The site on Rpo11, a subunit of DNA-directed RNA polymerase, posed a mixed chemical problem: aromatic and small aliphatic side chains on its strands lay beside loops and a helix rich in charge. An antibody Fv had to cover the nonpolar surface while giving partners to the polar groups it buried.

Target sequence: MEMDILKDSKEEIEVEMESLTLVEILRVYLNKDSAVTFAAWKREHPTKKPILAVKTKGKSAKKALSDAVDAITKDLNKIEDDFKKLK

Starting Fv: VH: EVQLVQSGAEVKKPGESLKISCKGSGYISPRDWDAWVRQMPGKGLEWMGMINIVLSDIRYSPSFQGQVTISADKSITTAYLQWSSLKASDTAMYYCAREEFRGDILSIYWGQGTLVTVSS VL: DIVMTQTPLSSPVTLGQPASISCRSSQSDGEWQRDIFVSWLQQRPGQPPRLLIYKTSNRFSGVPDRFSGSGAGTDFTLKISRVEAEDVGVYYCMQIQKDSDTFGGGTKVEIK

Computed backbone of the complex, before any changes:
């Protein structure tokens, strides 16, 4: 799975990604971060890859993406642990 | 808890210069932004601009670009708002506000305000 | 540039009754799938503003639970479930963007 970086600055990043599902999950988690002022996606045509855009204030856009991935991973680990309790 | 202490009230004449200050307590970080906000008598809040004191990054409202100068002294954690030539229409209350971004929490702390009176 | 439109301009309320304040952002979403968030400030007479609600629905520390925020799309609401005398003042919605902040025009809450 590959990302294609379209914009890359300190407080703004745009990436083209393969999975709309992953992009939407990232958008939801990014929007939990107080430093994220804009987290959105678009798709120019139904056959094109989605573009995720992130704008930040108070941290870098790359850091915000990294923090979102970490938060997703933490929640997935919790879900896995909860499933282990089903016996 | 952050405290912002602003310089005292000013009474000025048109054409005079003025520099007001906002001193913050505690540590500042590259994540923090200090905004200047104008409130004209009986009116609402107007965002004038902001500064990241650590990074020396300054952003202006288009309405105030070229009208005021925002600056800071990092060594004393102080932001400034400055006019080279005051007008009677600059009569207002001026607030500073610190925006702090920490995880999923946004904090906004406000100074007590600086009343600037410019008599025509 | 965005415009934040608040209604009503003035909200006279009997003590102990609810108050509801609306805010609309002019922000166009265009092609973007996104959420818009607002913050709510309270300014009591003769005092600086203070933060009540951030990111639409999160109560800031020390803010009474009679204050609640909600909204979706471009439409946002601040509710005071039971107005107290200390709630008199002007309430502002606020949208924080990367390069700027934008305030609504304000809503005055007053007793009776």
């Amino acid at each position: 799975m590959e990302m294609d970086i379209l914009k890359d600055s300190k407080e703004e990043i745009e990436v083209e990604m393969e999975s709309l599902t992953l992009v939407e999950i990232l958008r939801v988690y990014l929007n939990k971060d107080s430093a994220v002022t804009f987290a959105a996606w678009k798709r120019e045509h139904p056959t094109k890859k989605p573009i995720l855009a992130v704008k930040t204030k108070g941290k870098s856009a790359k850091k915000a993406l990294s923090d979102a991935v970490d938060a997703i991973t933490k929640d997935l680990n919790k879900i896995e642990d909860d499933f282990k309790k089903l016996k | 808890e952050v405290q912002l202490v602003q310089s005292g009230a000013e009474v000025k004449k048109p054409g005079e210069s003025l520099k007001i200050s906002c001193k913050g307590s505690g540590y500042i970080s590259p994540r923090d932004w200090d905004a200047w906000v104008r409130q004209m008598p009986g009116k609402g809040l107007e965002w004038m601009g902001m500064i990241n004191i650590v990074l020396s990054d300054i952003r202006y409202s288009p309405s105030f670009q070229g009208q005021v100068t925002i600056s800071a002294d990092k060594s004393i954690t102080t932001a400034y708002l400055q006019w080279s030539s005051l007008k009677a229409s600059d009569t207002a209350m001026y607030y500073c506000a610190r925006e702090e971004f920490r995880g999923d929490i946004l904090s906004i702390y406000w100074g007590q305000g600086t009343l600037v009176t410019v008599s025509s | 540039d965005i415009v934040m439109t608040q209604t009503p301009l003035s909200s006279p309320v009997t003590l102990g009754q609810p108050a509801s304040i609306s805010c609309r952002s002019s922000q166009s979403d265009g092609e973007w799938q996104r959420d818009i968030f607002v913050s709510w400030l309270q300014q009591r007479p003769g005092q600086p503003p203070r933060l009540l609600i951030y990111k639409t629905s999160n109560r800031f520390s020390g803010v009474p639970d009679r204050f609640s925020g909600s909204g979706a799309g471009t439409d946002f609401t601040l509710k005071i479930s039971r107005v107290e005398a200390e709630d008199v003042g002007v309430y502002y919605c606020m949208q924080i963007q990367k390069d700027s902040d934008t305030f609504g025009g304000g809503t005055k809450v007053e007793i009776k």

All structures and outcomes here came from computational prediction, and none from an assay. The prefixes H: and L: mark heavy- and light-chain residues, unprefixed residues belong to the target, and numbering is sequential along each chain. Each variant was compared with its parent, the best design so far.

H:Arg59Asp/L:Trp32Tyr changed an arginine paired with Glu11 and a tryptophan lying against Phe38, Ala40, Trp41, Lys42 and Ala53. Predicted binding was greatly reduced, and the complex could not be modelled reliably. Repulsion from Glu11, poorer coverage by the smaller ring, or both may have been responsible.

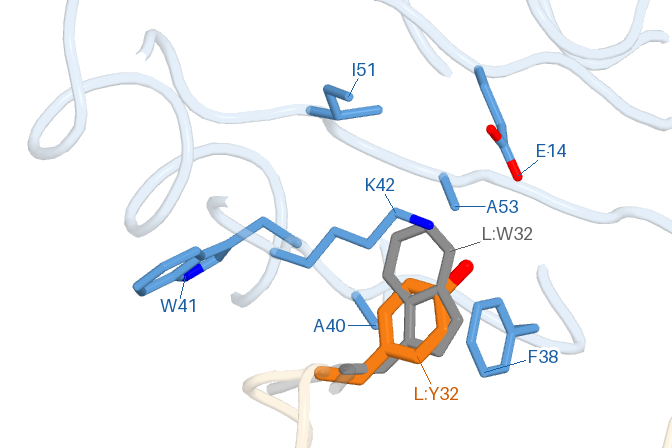
L:Trp32Tyr is shown near Phe38, Ala40, Trp41 and Lys42, with the old side chain gray, the new one orange and target residues blue. Here and below, any dashes link polar atoms that lie close in one sampled model; the text follows the consensus of the predictions, so the two can differ.

L:Asp35Asn/L:Ile96Tyr replaced the salt-bridge partner of Arg27 and an isoleucine touching Lys57. The pair sharply reduced predicted binding and left the Fv's placement uncertain. The amide lacked a charge to offer Arg27, and tyrosine may have crowded Lys57.

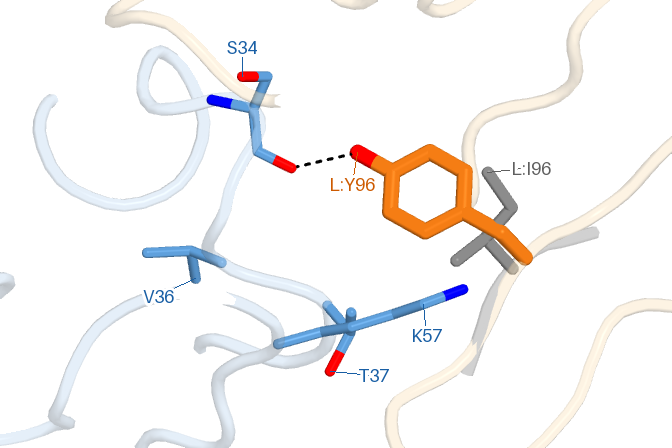
L:Ile96Tyr is shown with Ser34, Val36, Thr37 and Lys57.

In H:Trp33Asp/L:Ile96Asp, both original side chains rested against Lys57. Predicted binding was much reduced, with no dependable structure. Although acids can pair with a lysine's tip, these probably removed nonpolar cover from its hydrocarbon stem.

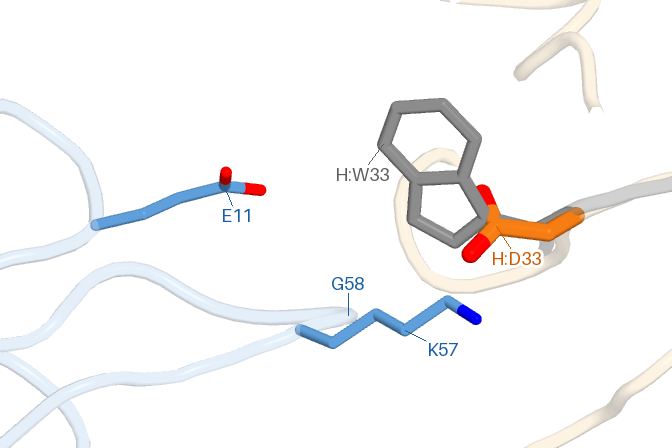
H:Trp33Asp is overlaid on the parent's pose beside Glu11, Lys57 and Gly58.

H:Arg31Tyr/L:Gln33Val altered an arginine touching Gly58 and a glutamine that met Trp41 through packing and a backbone-to-backbone hydrogen bond. Predicted binding was essentially unchanged, so the parent stayed. The tyrosine reached Gly58 and Lys59, while valine kept both Trp41 contacts, plausibly because a main-chain bond can survive a change of side chain.

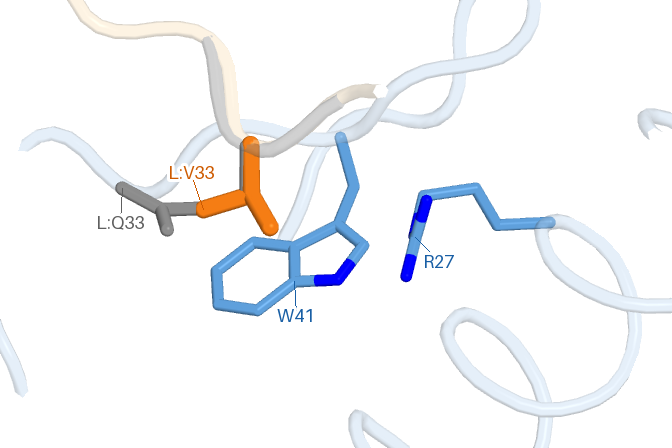
L:Gln33Val is shown with Arg27 and Trp41.

H:Ile105Leu/L:Asp35Gly involved a residue whose backbone bonded to Ser34 and the acid paired with Arg27. A large reduction in predicted binding followed, without a trustworthy pose. Removal of that acid was again a suspect, though glycine's flexibility or leucine's different branching could also have disturbed the loops.

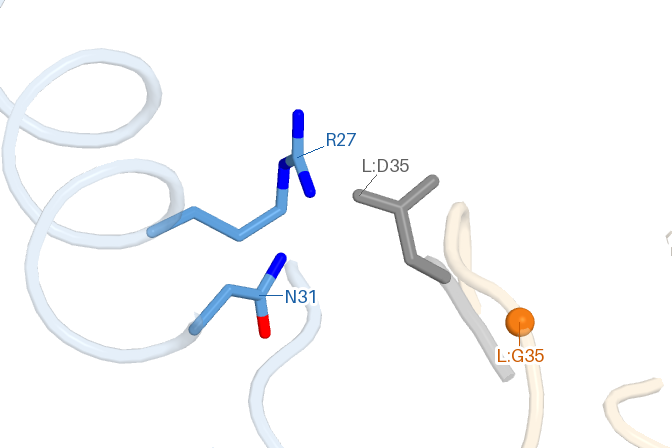
L:Asp35Gly is shown with Arg27 and Asn31.

H:Arg59Trp/H:Gly103Ala replaced the partner of Glu11 and a glycine hydrogen-bonded through its backbone to Ser34. Predicted binding was heavily reduced, and no contacts could be assigned with confidence. Tryptophan could not supply the salt bridge, and alanine may have disfavored the backbone shape that met Ser34.

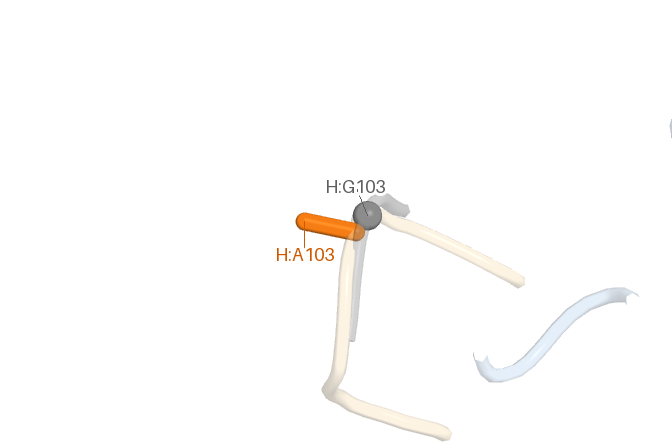
H:Gly103Ala is shown with no target residue near enough to draw.

L:Phe37Leu/L:Asp101Arg changed a ring resting on Asn31 and an acid paired with Lys57. This greatly reduced predicted binding and gave no reliable complex. A positive charge beside Lys57 was a plausible cause, but the substitutions were not separated.

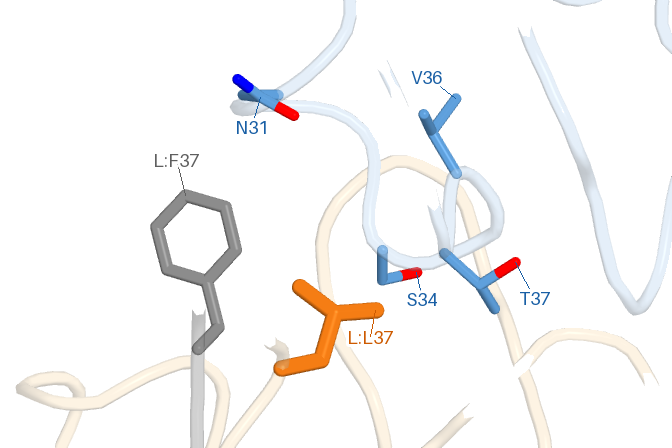
L:Phe37Leu is overlaid on the parent's pose near Asn31, Ser34, Val36 and Thr37.

H:Gly103His/L:Ile96Gln revisited the glycine bonded to Ser34 and the isoleucine against Lys57. Predicted binding was far reduced, with the pose unresolved. Histidine may have distorted the heavy-chain loop, while glutamine would have made the lysine's surroundings more polar.

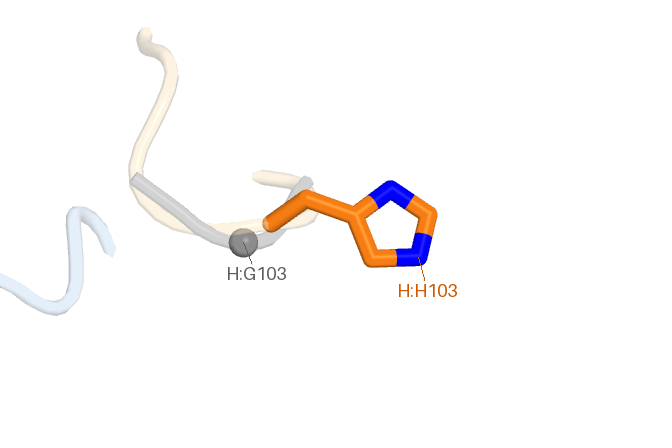
H:Gly103His is overlaid on the parent's pose, with no target residue close enough to draw.

H:Phe101His alone altered the ring covering Ser34, Ala35 and Lys57. Predicted binding was reduced. Histidine retained the first two contacts and hydrogen-bonded to the Ser34 backbone, but it lost Lys57, and L:Lys98 parted from Lys55. The new bond apparently did not repay the lost packing.

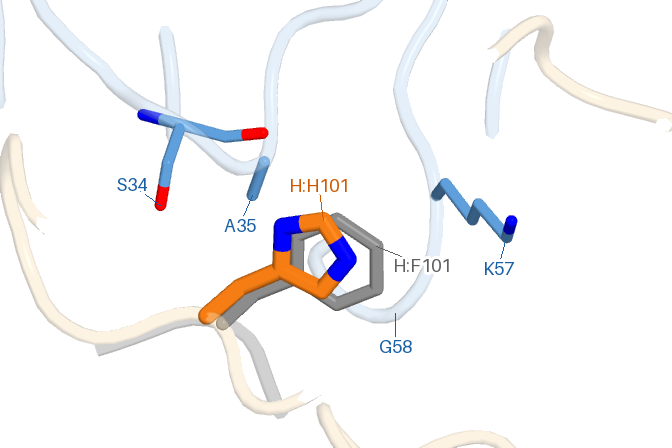
H:Phe101His is shown with Ser34, Ala35, Lys57 and Gly58.

L:Gln33Tyr replaced the glutamine lying alongside Trp41. Predicted binding improved, and this variant became the parent. Tyrosine preserved the packing and backbone bond with Trp41 and also reached Arg27, while L:Glu31 gained a salt bridge to Lys42. The ring probably helped by spanning two target side chains, which neither glutamine nor valine had done.

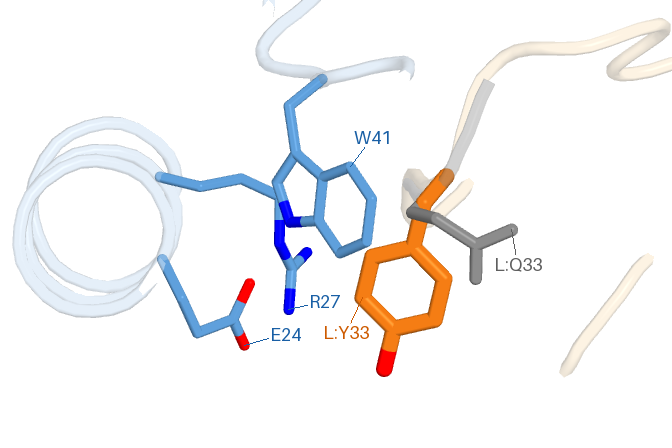
L:Gln33Tyr is shown with Glu24, Arg27 and Trp41.

H:Arg31Asn/H:Leu55Lys changed the arginine at Gly58 and a leucine that only grazed Lys10. Predicted binding was severely reduced, and the modelled arrangement was unreliable. The added lysine may have been repelled by Lys10, although no contacts were available to confirm this.

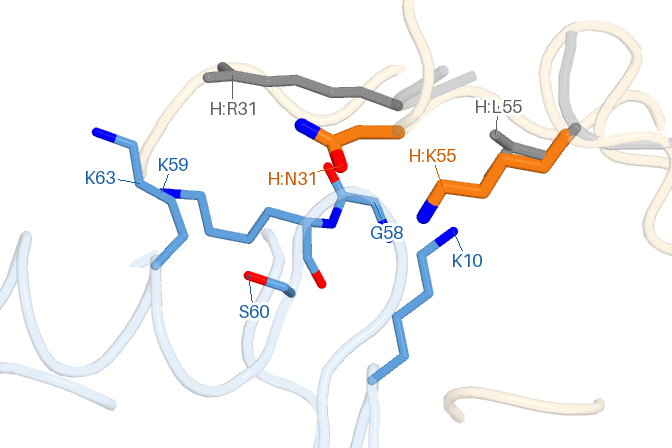
H:Arg31Asn/H:Leu55Lys is overlaid on the parent's pose near Lys10, Gly58 and Lys59.

L:Arg34Phe/L:Lys98His exchanged an arginine lying over Phe38 and Ala40 and a lysine touching Glu11 and Lys55. The pair improved predicted binding and was carried forward. Both new residues kept those contacts, and histidine added hydrogen bonds to Glu12 and, through its own backbone, Thr37. Elsewhere, L:Trp32 reached Ile51, and L:Asp99 no longer sat close to the like-charged Glu11. Phenylalanine plausibly suited the nonpolar patch better, but either substitution could have contributed.

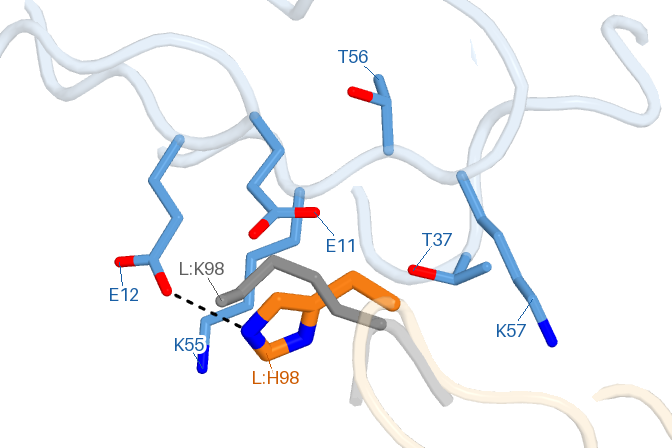
L:Lys98His is shown with Glu11, Glu12, Thr37 and Lys55.

L:Phe37Leu, now by itself, removed the ring against Asn31. Predicted binding was reduced. Leucine scarcely reached Asn31, and L:His98 lost its contact with Glu11, suggesting that the larger, flat side chain helped seat the light chain.

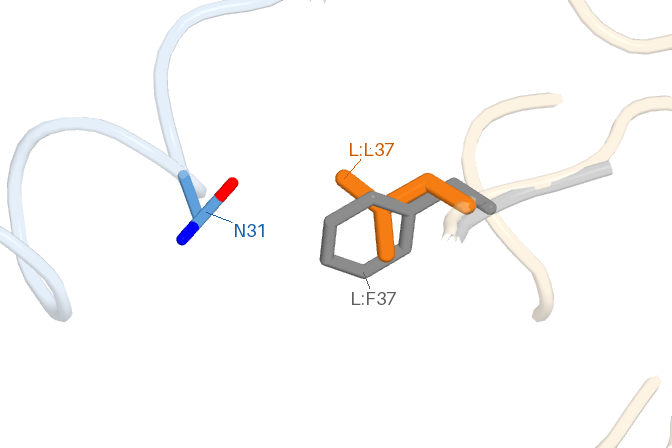
L:Phe37Leu is shown beside Asn31.

L:Tyr33Thr/L:Asp35Ser replaced the ring spanning Arg27 and Trp41 along with the acid paired with Arg27. The result was greatly reduced predicted binding. Threonine held Trp41 but missed Arg27, serine offered Arg27 only a hydrogen bond, and L:Trp32 lost Glu14 and Phe38. Weakening both contacts with the arginine may have loosened the whole loop.

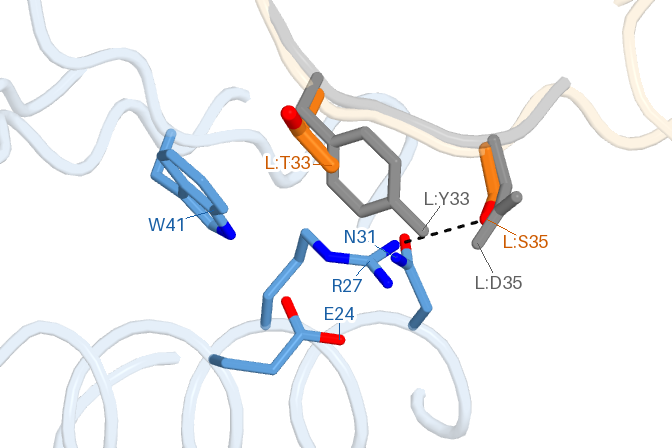
L:Tyr33Thr/L:Asp35Ser is shown with Glu24, Arg27, Asn31 and Trp41.

H:Arg31Asn/L:His98Lys changed an arginine now touching Gly58 and the like-charged Lys59, plus the histidine contacting Glu11, Glu12, Thr37 and Lys55. Predicted binding stayed about level, and the parent was retained. Asparagine bonded to the Gly58 backbone, whereas lysine lost the histidine's hydrogen bonds and L:Asp99 again approached Glu11. A gain and a loss may have cancelled, or both effects may have been small.

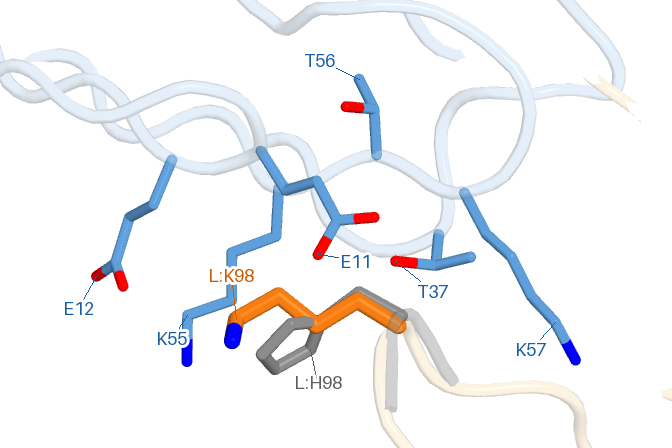
L:His98Lys is shown with Glu11, Glu12, Thr37 and Lys55.

H:Arg31Asn/H:Asp104Tyr replaced the same arginine at Gly58 and Lys59, and an aspartate that merely brushed Lys32 and Ser34. Predicted binding improved, making this the new parent. Asparagine again bonded to Gly58, and tyrosine lay against Lys32 and Asp33. L:Lys55 also gained contact with Ser34 and a hydrogen bond to the Val36 backbone. Broader packing and relief of repulsion near Lys59 may both have helped, though neither substitution was tested alone.

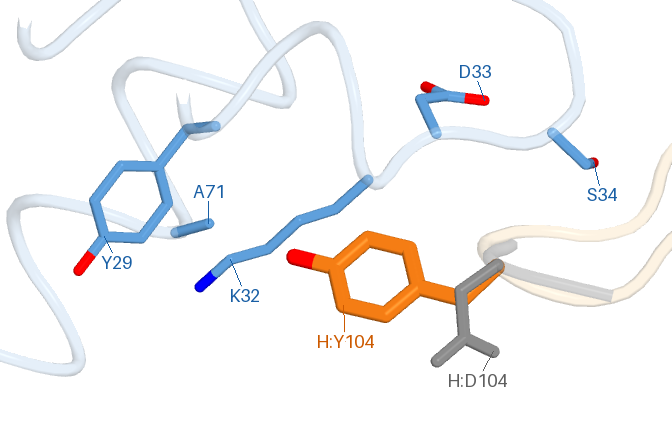
H:Asp104Tyr is shown with Tyr29, Lys32, Asp33 and Ser34.

L:Ser100Arg enlarged a residue in only glancing contact with Lys57. Predicted binding was effectively unchanged, and the substitution was not kept. Arginine found no consistent target partner, so it probably faced solvent.

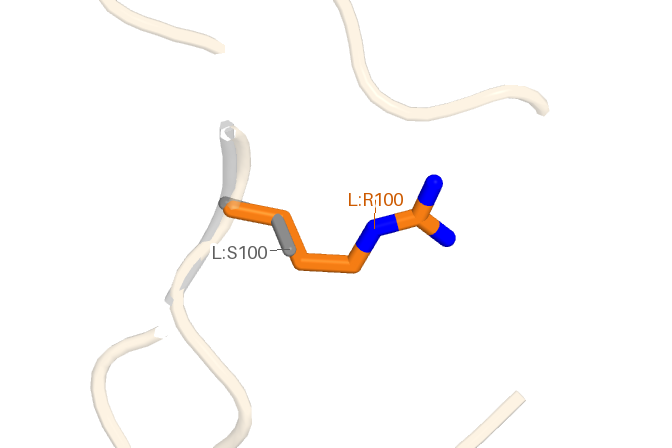
L:Ser100Arg is shown with no target residue near enough to draw.

The best design carried H:Arg31Asn/H:Asp104Tyr/L:Gln33Tyr/L:Arg34Phe/L:Lys98His. Its predicted binding was greatly improved over the start, and its interface was modelled with confidence.

Final Fv: VH: EVQLVQSGAEVKKPGESLKISCKGSGYISPNDWDAWVRQMPGKGLEWMGMINIVLSDIRYSPSFQGQVTISADKSITTAYLQWSSLKASDTAMYYCAREEFRGYILSIYWGQGTLVTVSS VL: DIVMTQTPLSSPVTLGQPASISCRSSQSDGEWYFDIFVSWLQQRPGQPPRLLIYKTSNRFSGVPDRFSGSGAGTDFTLKISRVEAEDVGVYYCMQIQHDSDTFGGGTKVEIK

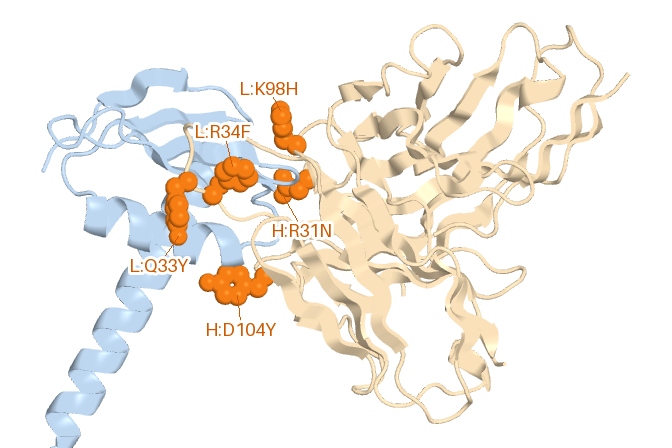
The final complex is shown with the target pale blue, the Fv pale orange and side chains differing from the start as orange spheres.

Overall, the predictions favored aromatic cover of the target's strands and neighboring helix: L:Trp32 and L:Phe34 over Phe38 and Ala40, L:Tyr33 across Trp41 and Arg27, and L:Phe37 on Asn31. H:Phe101 and H:Tyr104 extended that cover along Lys32 to Ala35. Single substitutions supported the rings at L:33, L:37 and H:101, while evidence for the others came from pairs.

The favored interface also matched charges, with L:Asp35 at Arg27, L:Glu31 at Lys42 and H:Arg59 at Glu11. Lys57 had both acidic partners, H:Glu99 and L:Asp101, and nonpolar cover from H:Trp33, H:Met50 and H:Phe101. The backbones of H:Gly103 and H:Ile105 held Ser34, while H:Asn31 and L:Lys55 bonded to the target's main chain. The case for L:His98 was less certain, since only its Glu11 contact persisted in the final model.

The predictions argued against variants that removed salt bridges, shrank the contacting rings, enlarged H:Gly103, put lysine at H:55, or made L:Ile96 polar or bulky. They allowed more freedom at H:31 and L:100.